# Redesigning a nanobody against GreA

The starting design is a nanobody that sits across an acidic loop and strand of transcription elongation factor GreA from Eubacteriales, touching it with all three CDR loops.

Target sequence: MAENKRLVVTREGLQKMKEELEYKETTEKMRIAEQLKVAISYGDLSENAEYDAAKNDQAALEQRITELRAMIENAVVVDESKINTDAVNFGTRVTIVDVDDEDEEEEEYVIVGTSESDPANGKLSNESPVGAALIGAHIGETVTAVTPGGVRRLRVVNIAL

Starting design: EVQLVESGGGLVQAGGSLGLSCSASGLSISRFRMGWYRQAPGKQREFVARIRINGKAKYADTVKGRFTISRDNAKNTVYLQMNSLKPEDTAVYYCSSYNRIVGEYWGQGTLVTVSS

Here is the predicted structure of the unmutated complex.
Amino acid sequence: MAENKRLVVTREGLQKMKEELEYKETTEKMRIAEQLKVAISYGDLSENAEYDAAKNDQAALEQRITELRAMIENAVVVDESKINTDAVNFGTRVTIVDVDDEDEEEEEYVIVGTSESDPANGKLSNESPVGAALIGAHIGETVTAVTPGGVRRLRVVNIAL
Amino acid sequence: EVQLVESGGGLVQAGGSLGLSCSASGLSISRFRMGWYRQAPGKQREFVARIRINGKAKYADTVKGRFTISRDNAKNTVYLQMNSLKPEDTAVYYCSSYNRIVGEYWGQGTLVTVSS
Repeated sequence: MAENKRLVVTREGLQKMKEELEYKETTEKMRIAEQLKVAISYGDLSENAEYDAAKNDQAALEQRITELRAMIENAVVVDESKINTDAVNFGTRVTIVDVDDEDEEEEEYVIVGTSESDPANGKLSNESPVGAALIGAHIGETVTAVTPGGVRRLRVVNIAL
Repeated sequence: EVQLVESGGGLVQAGGSLGLSCSASGLSISRFRMGWYRQAPGKQREFVARIRINGKAKYADTVKGRFTISRDNAKNTVYLQMNSLKPEDTAVYYCSSYNRIVGEYWGQGTLVTVSS
């Protein structure tokens, strides 16, 4: 039996996955089916770039649908009422500063599961090098994360919900 | 996709003024240190100004007192007001965004030419 990977998510995160799955299983599937129908109407499939592109889009869509179904099936919803803010944890909003940054710029992130990661918009995966290093840290603590861009020494300034 | 798009460049007489803007999409500038850099022909790109997430600004000595950086987080736009322009301010001006987790993004640049 293949080991199922547990995916820790918020209630909102799970709902967004379900909404994406429904959209892809209905609207996007129909759009790509129409693209294939149009491409086939051109005839000679052996040199049909639009057919090839539509087939590639179909494969990517089916892969994403399979991924979403697996994530939803293996999702474990965090009870937000039991998240405490004594330490950085899944679902907490953490404020950090890079101790080597002369500007001492504070940056704020919500710790989320990898499927919800969007660092440019403040959602940092708990499995990323920085996210993982922050888990369990307390206010005032400095953690070290090793990233492809180098070593980051980050001080936790605040933890909230 | 993240994009930074500069506008407002052009030809201006020495002593004149020009306002640049940088519109961002794909990121919220409220989460980034924003900045302006410039590159004159045959020169290295140099720092002009930056504005922190908390709104505090820093300037290169060569532009201090003449240039003002500002941000409008609601419009997702950063501005550079340039006054008392000199021919040596002629350069391509680039908008930048930075934070420690995501790194940096750059715009394509806008040309400012200051004629004597």

Numbering is sequential along each chain, not by an antibody scheme. Binder arginines face the target's acidic stretch from Asp98 to Glu105, CDR1 lies beside target Ala120 and Asn121, and CDR3 reaches a hydrophobic patch around target Tyr109. All structures and outcomes here are computed, and none is measured.

## p.Ile101Gly

Problem: Binder Ile101 in CDR3 rests against target Ile96, Tyr109 and Val130. What does glycine do there?

Solution: The variant ranks lower than the starting design. It has no reliable placement on the target, probably because glycine leaves the hydrophobic patch uncovered.

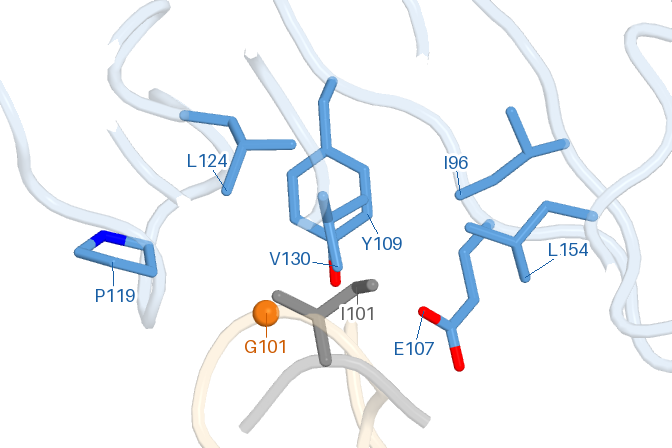
Mutation p.Ile101Gly near target Ile96, Tyr109 and Val130, with the old side chain gray, the new residue orange and target residues blue. Throughout, dashed lines are the polar contacts of just the one model drawn; the discussion ignores those that don't recur across predictions.

## p.Phe32Ile + p.Arg33His + p.Arg52Asn

Problem: Binder Phe32 touches target Ala120, binder Arg33 forms salt bridges with target Asp101, Asp103 and Glu105, and binder Arg52 hydrogen-bonds to the target's Asp103 backbone. How do isoleucine, histidine and asparagine compare?

Solution: Computed binding goes down, and the binder's position becomes uncertain. Losing positive charge opposite the acidic loop is a plausible cause, though no mutation is tested alone.

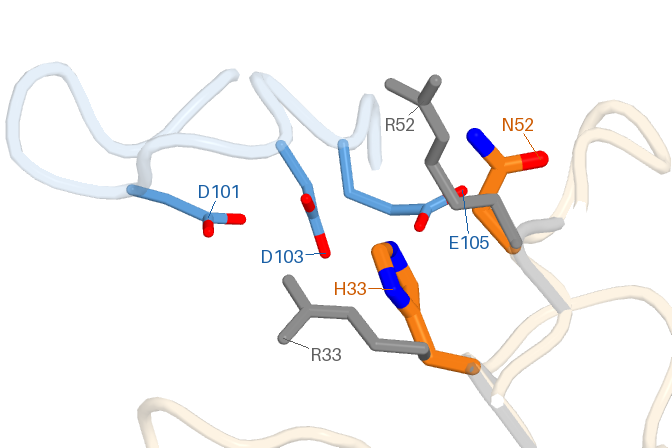
Mutations p.Arg33His + p.Arg52Asn, overlaid on the earlier design's pose, near target Asp101, Asp103 and Glu105.

## p.Gly26Gln

Problem: Binder Gly26 in CDR1 only grazes target Ala120 and Asn121. What happens with glutamine?

Solution: The rank is essentially unchanged. Gln26 finds no lasting partner, which may explain why its amide adds nothing. Elsewhere, binder Arg31 now lies near the similarly charged target Arg93.

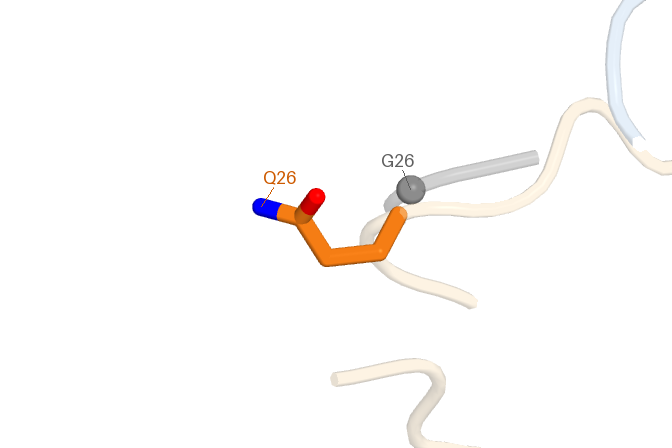
Mutation p.Gly26Gln, with no target residue close enough to draw.

## p.Leu27Ser

Problem: Binder Leu27 also just brushes target Ala120 and Asn121. How does a small, polar serine fare?

Solution: Computed binding holds level. Ser27 touches target Ala120 and hydrogen-bonds to its backbone, but a bond at the rim may simply replace one to water.

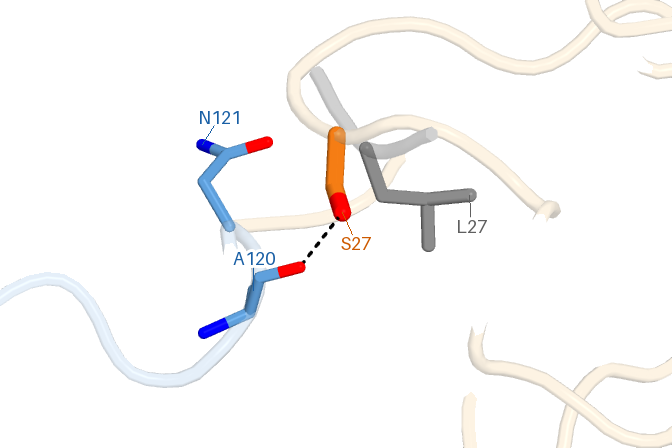
Mutation p.Leu27Ser beside target Ala120 and Asn121.

## p.Ile53Thr

Problem: Binder Ile53 in CDR2 leans on target Glu105 and hydrogen-bonds to it through its own backbone. What does threonine change?

Solution: The variant ranks about the same, so the starting design stays. Thr53 keeps both contacts and adds a side-chain bond to target Glu105, while the backbone of binder Ile101 bonds to target Glu107. The similar branched shape may matter more than the added polarity.

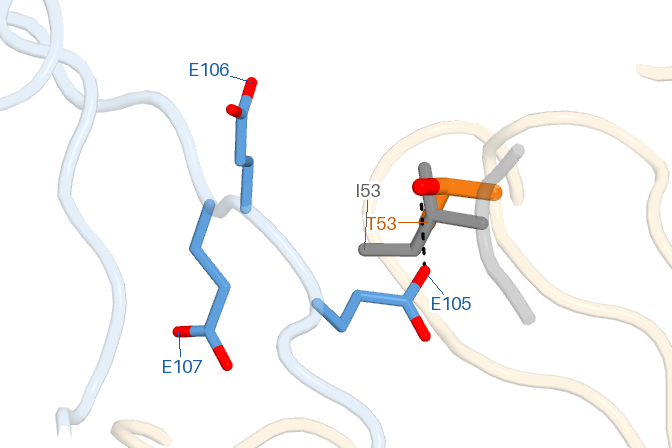
Mutation p.Ile53Thr beside target Glu105, Glu106 and Glu107.

## p.Arg31Asn

Problem: Binder Arg31 in CDR1 hydrogen-bonds to the backbone of target Glu108 and lies against target Asn121 and Gly122. What does asparagine do?

Solution: It gives a large predicted gain and becomes the best design so far. Asn31 keeps the backbone bond and nestles against target Glu107 and Glu108. Binder Leu27 and Ser28 now engage target Ala120, although binder Arg33 and Arg50 give up some contact with target Asp103. The shorter, neutral side chain probably lets CDR1 settle closer.

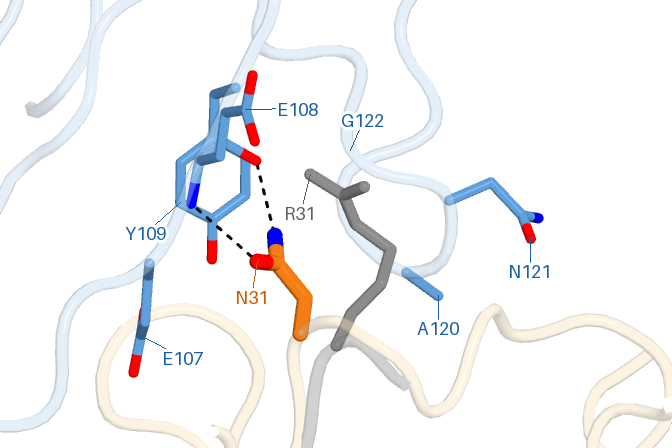
Mutation p.Arg31Asn among target Glu107, Glu108, Ala120 and Asn121.

## p.Ile53Tyr

Problem: With Asn31 carried forward, binder Ile53 still meets target Glu105 through side chain and backbone. How does tyrosine compare?

Solution: The modelled interaction gets much weaker, and no dependable complex emerges. The aromatic ring may be too bulky for this spot.

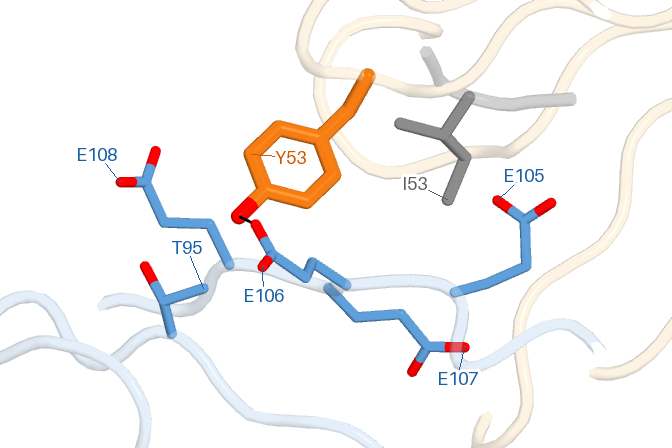
Mutation p.Ile53Tyr near target Thr95 and Glu105 through Glu108.

## p.Asn31Leu + p.Arg33Met + p.Asn99Arg

Problem: Binder Asn31 bonds to the target's Glu108 backbone, binder Arg33 pairs with target Asp103 and Glu105, and binder Asn99 bonds to target Tyr109. What follows from leucine, methionine and arginine?

Solution: The variant ranks far lower and cannot be placed with confidence. Leucine and methionine lack the polar groups they replace, and arginine needs more room, so any of the three could contribute.

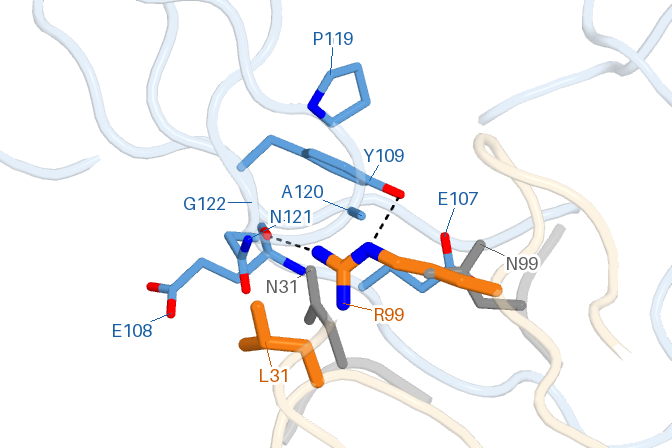
Mutations p.Asn31Leu + p.Asn99Arg near target Glu107, Glu108 and Tyr109.

## p.Ser28Gly

Problem: The backbone of binder Ser28 hydrogen-bonds to target Ala120 and Asn121. What happens with glycine?

Solution: The variant is predicted to bind worse. Both bonds remain, so the contacts do not explain it; glycine may make CDR1 too flexible.

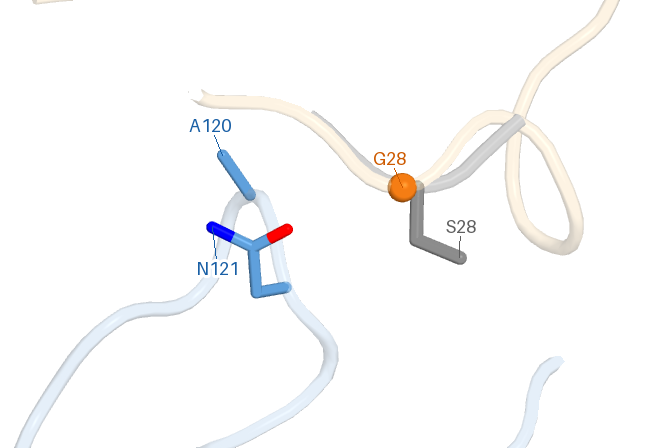
Mutation p.Ser28Gly beside target Ala120 and Asn121.

## p.Gly26Ile + p.Ile53Arg + p.Ile101Leu

Problem: Binder Gly26 now makes a backbone bond to target Asn121, binder Ile53 meets target Glu105, and binder Ile101 covers the hydrophobic patch. How do isoleucine, arginine and leucine fare?

Solution: A large predicted loss follows, with no trustworthy arrangement of the two chains. Added bulk at binder positions 26 and 53, or altered branching at 101, could be responsible.

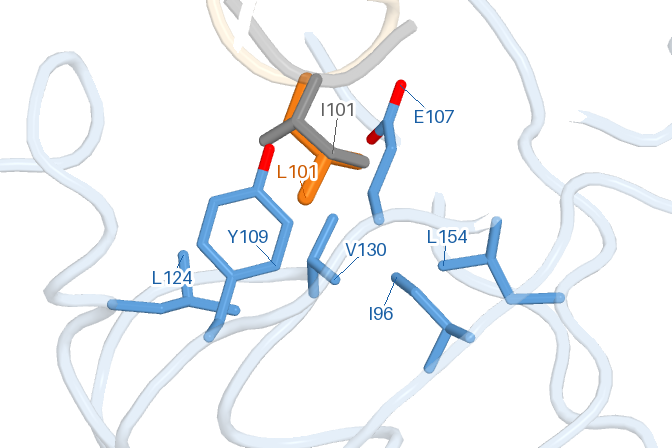
Mutation p.Ile101Leu near target Ile96, Tyr109 and Val130.

## p.Arg100His

Problem: Binder Arg100 in CDR3 forms salt bridges with target Asp98 and Asp101, makes a backbone bond to target Glu107, and lies near target Arg152. What does histidine do?

Solution: Computed binding goes up, making this the best design so far. His100 keeps the backbone bond, touches all three acidic residues and hydrogen-bonds to target Asp101. Binder Tyr98 gains a bond to target Arg152. A mostly neutral ring probably relieves repulsion from that arginine, outweighing the lost salt bridges.

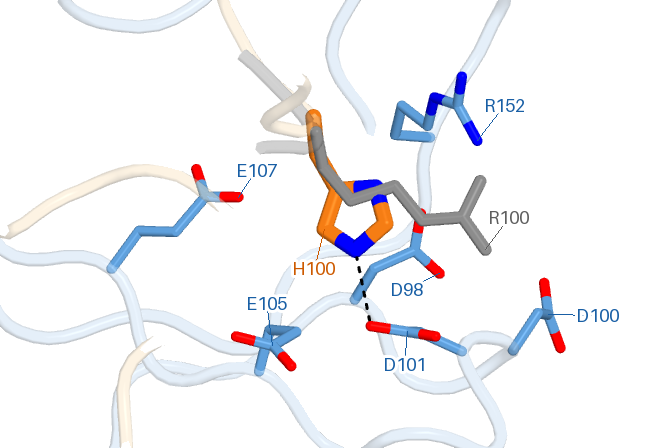
Mutation p.Arg100His among target Asp98, Asp101, Glu107 and Arg152.

## p.Gly26Thr + p.Asn31Gln + p.Ile101Leu

Problem: Binder Gly26 bonds to target Asn121, binder Asn31 fits against target Glu107 and Glu108, and binder Ile101 sits on the hydrophobic patch. What about threonine, glutamine and leucine?

Solution: The variant is predicted to bind far worse, and its docking is unresolved. Glutamine may be too long, or the other shapes may fit poorly. Both variants that replace binder Gly26 and introduce Leu101 lose heavily, but neither separates the causes.

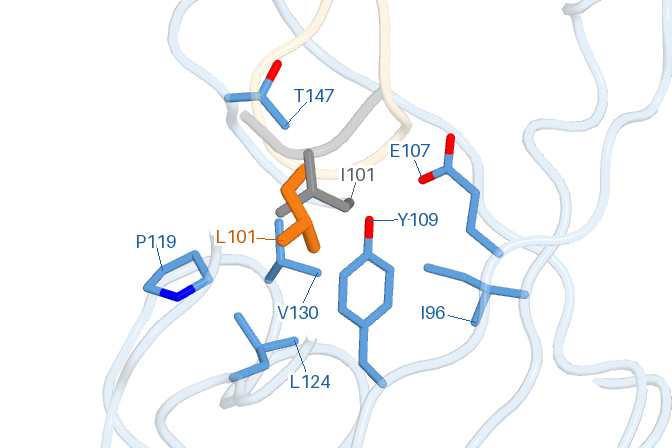
Mutation p.Ile101Leu near target Tyr109, Pro119 and Val130.

## p.Ser28Thr + p.Arg52Leu + p.Ile101Val

Problem: Binder Ser28 bonds to target Ala120 and Asn121, binder Arg52 makes a salt bridge and a hydrogen bond with target Asp103, and binder Ile101 touches target Ile96, Tyr109 and Val130. How do threonine, leucine and valine compare?

Solution: The modelled interaction gets stronger, and all three join the best design so far. Thr28 adds a side-chain bond to target Asn121. Leu52 loses the polar bonds but stays against target Asp103 and Glu105, while Val101 retains target Tyr109 and Val130. The extra CDR1 bond may help, but the gain belongs to the combination.

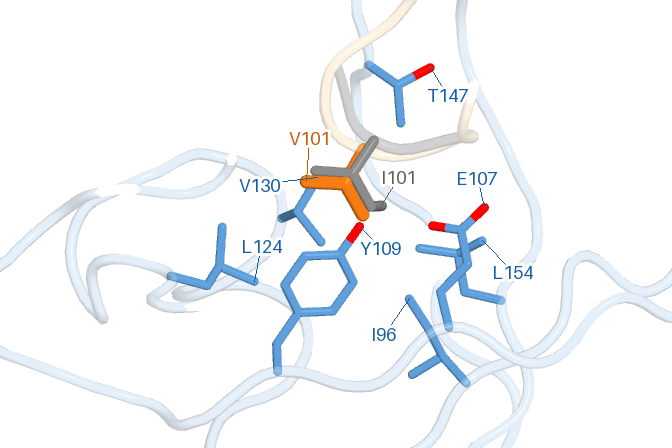
Mutation p.Ile101Val near target Ile96, Tyr109 and Val130.

## p.His100Asn

Problem: Binder His100 now hydrogen-bonds to target Asp98 and Glu107 and touches target Asp101 and Arg152. What does asparagine change?

Solution: The rank hardly moves, and histidine stays. Asn100 concentrates its contacts on target Glu107, bonding through backbone and side chain. This suggests that either uncharged polar residue suits the position.

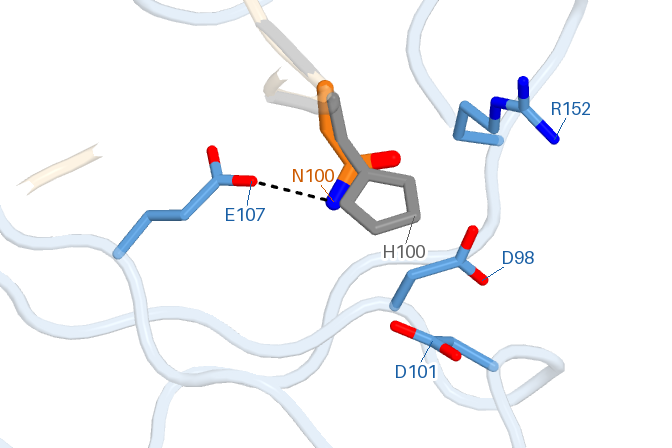
Mutation p.His100Asn among target Asp98, Asp101, Glu107 and Arg152.

## p.Phe32Tyr + p.Leu52Tyr + p.Lys58Val

Problem: Binder Phe32 touches target Ala120, binder Leu52 rests on target Asp103 and Glu105, and binder Lys58 forms a salt bridge with target Asp103. What do two tyrosines and a valine do?

Solution: The variant ranks lower. Tyr32 bonds to the target's Ala120 backbone and Tyr52 to target Asp103, but Val58 makes no consistent contact. The lost salt bridge may outweigh the new bonds, though its effect is not isolated.

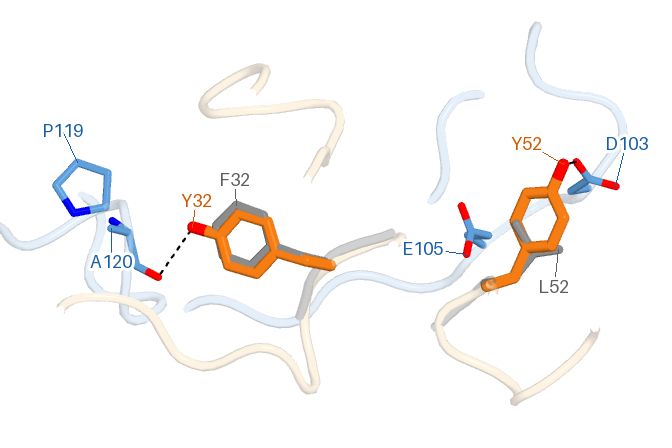
Mutations p.Phe32Tyr + p.Leu52Tyr near target Asp103, Glu105, Pro119 and Ala120.

## p.Asn99Lys

Problem: Binder Asn99 in CDR3 lies against target Glu107 and hydrogen-bonds to target Tyr109. How does lysine fare?

Solution: Computed binding goes down sharply. Lys99 touches target Tyr109 and Ala120 without that bond. Binder Gly26 and Thr28 lose their backbone bonds to the target, although binder Asn31, Arg33 and Arg50 gain contacts. The longer side chain probably displaces CDR1.

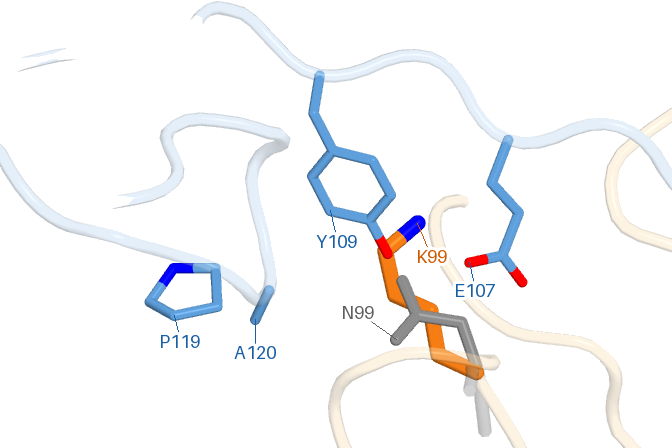
Mutation p.Asn99Lys among target Glu107, Tyr109, Pro119 and Ala120.

## The final design and what GreA wants

The best design overall carries p.Ser28Thr + p.Arg31Asn + p.Arg52Leu + p.Arg100His + p.Ile101Val. It ranks far higher than the start, with a confidently predicted interface.

Final design: EVQLVESGGGLVQAGGSLGLSCSASGLTISNFRMGWYRQAPGKQREFVARILINGKAKYADTVKGRFTISRDNAKNTVYLQMNSLKPEDTAVYYCSSYNHVVGEYWGQGTLVTVSS

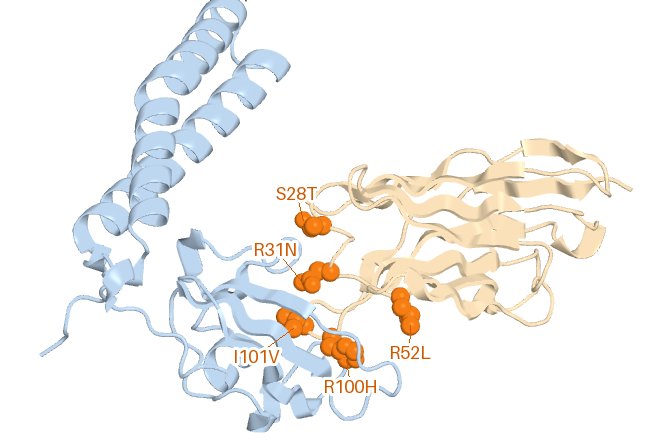
The whole final complex, with the target pale blue, the binder pale orange and the changed side chains as orange spheres.

The predictions favor compact polar residues against the target strand from Glu107 to Tyr109. Asparagine at binder position 31 gives the clearest single gain, asparagine also suits 99, and histidine or asparagine suits 100, near target Arg152. They also favor a CDR1 whose backbone meets target Ala120 and Asn121, as binder Gly26 and Thr28 do. Side chains branched close to the backbone suit two further binder positions: valine or isoleucine at 101, over the hydrophobic patch, and isoleucine or threonine at 53.

Although the site is acidic, positive charge appears useful mainly where binder Arg33 and Lys58 reach the loop around target Asp103. The predictions disfavor long basic side chains at binder positions 31, 99 and 100, a bulky ring at 53, and glycine at 28 or 101. Extra hydrogen bonds alone do not reliably bring a predicted gain.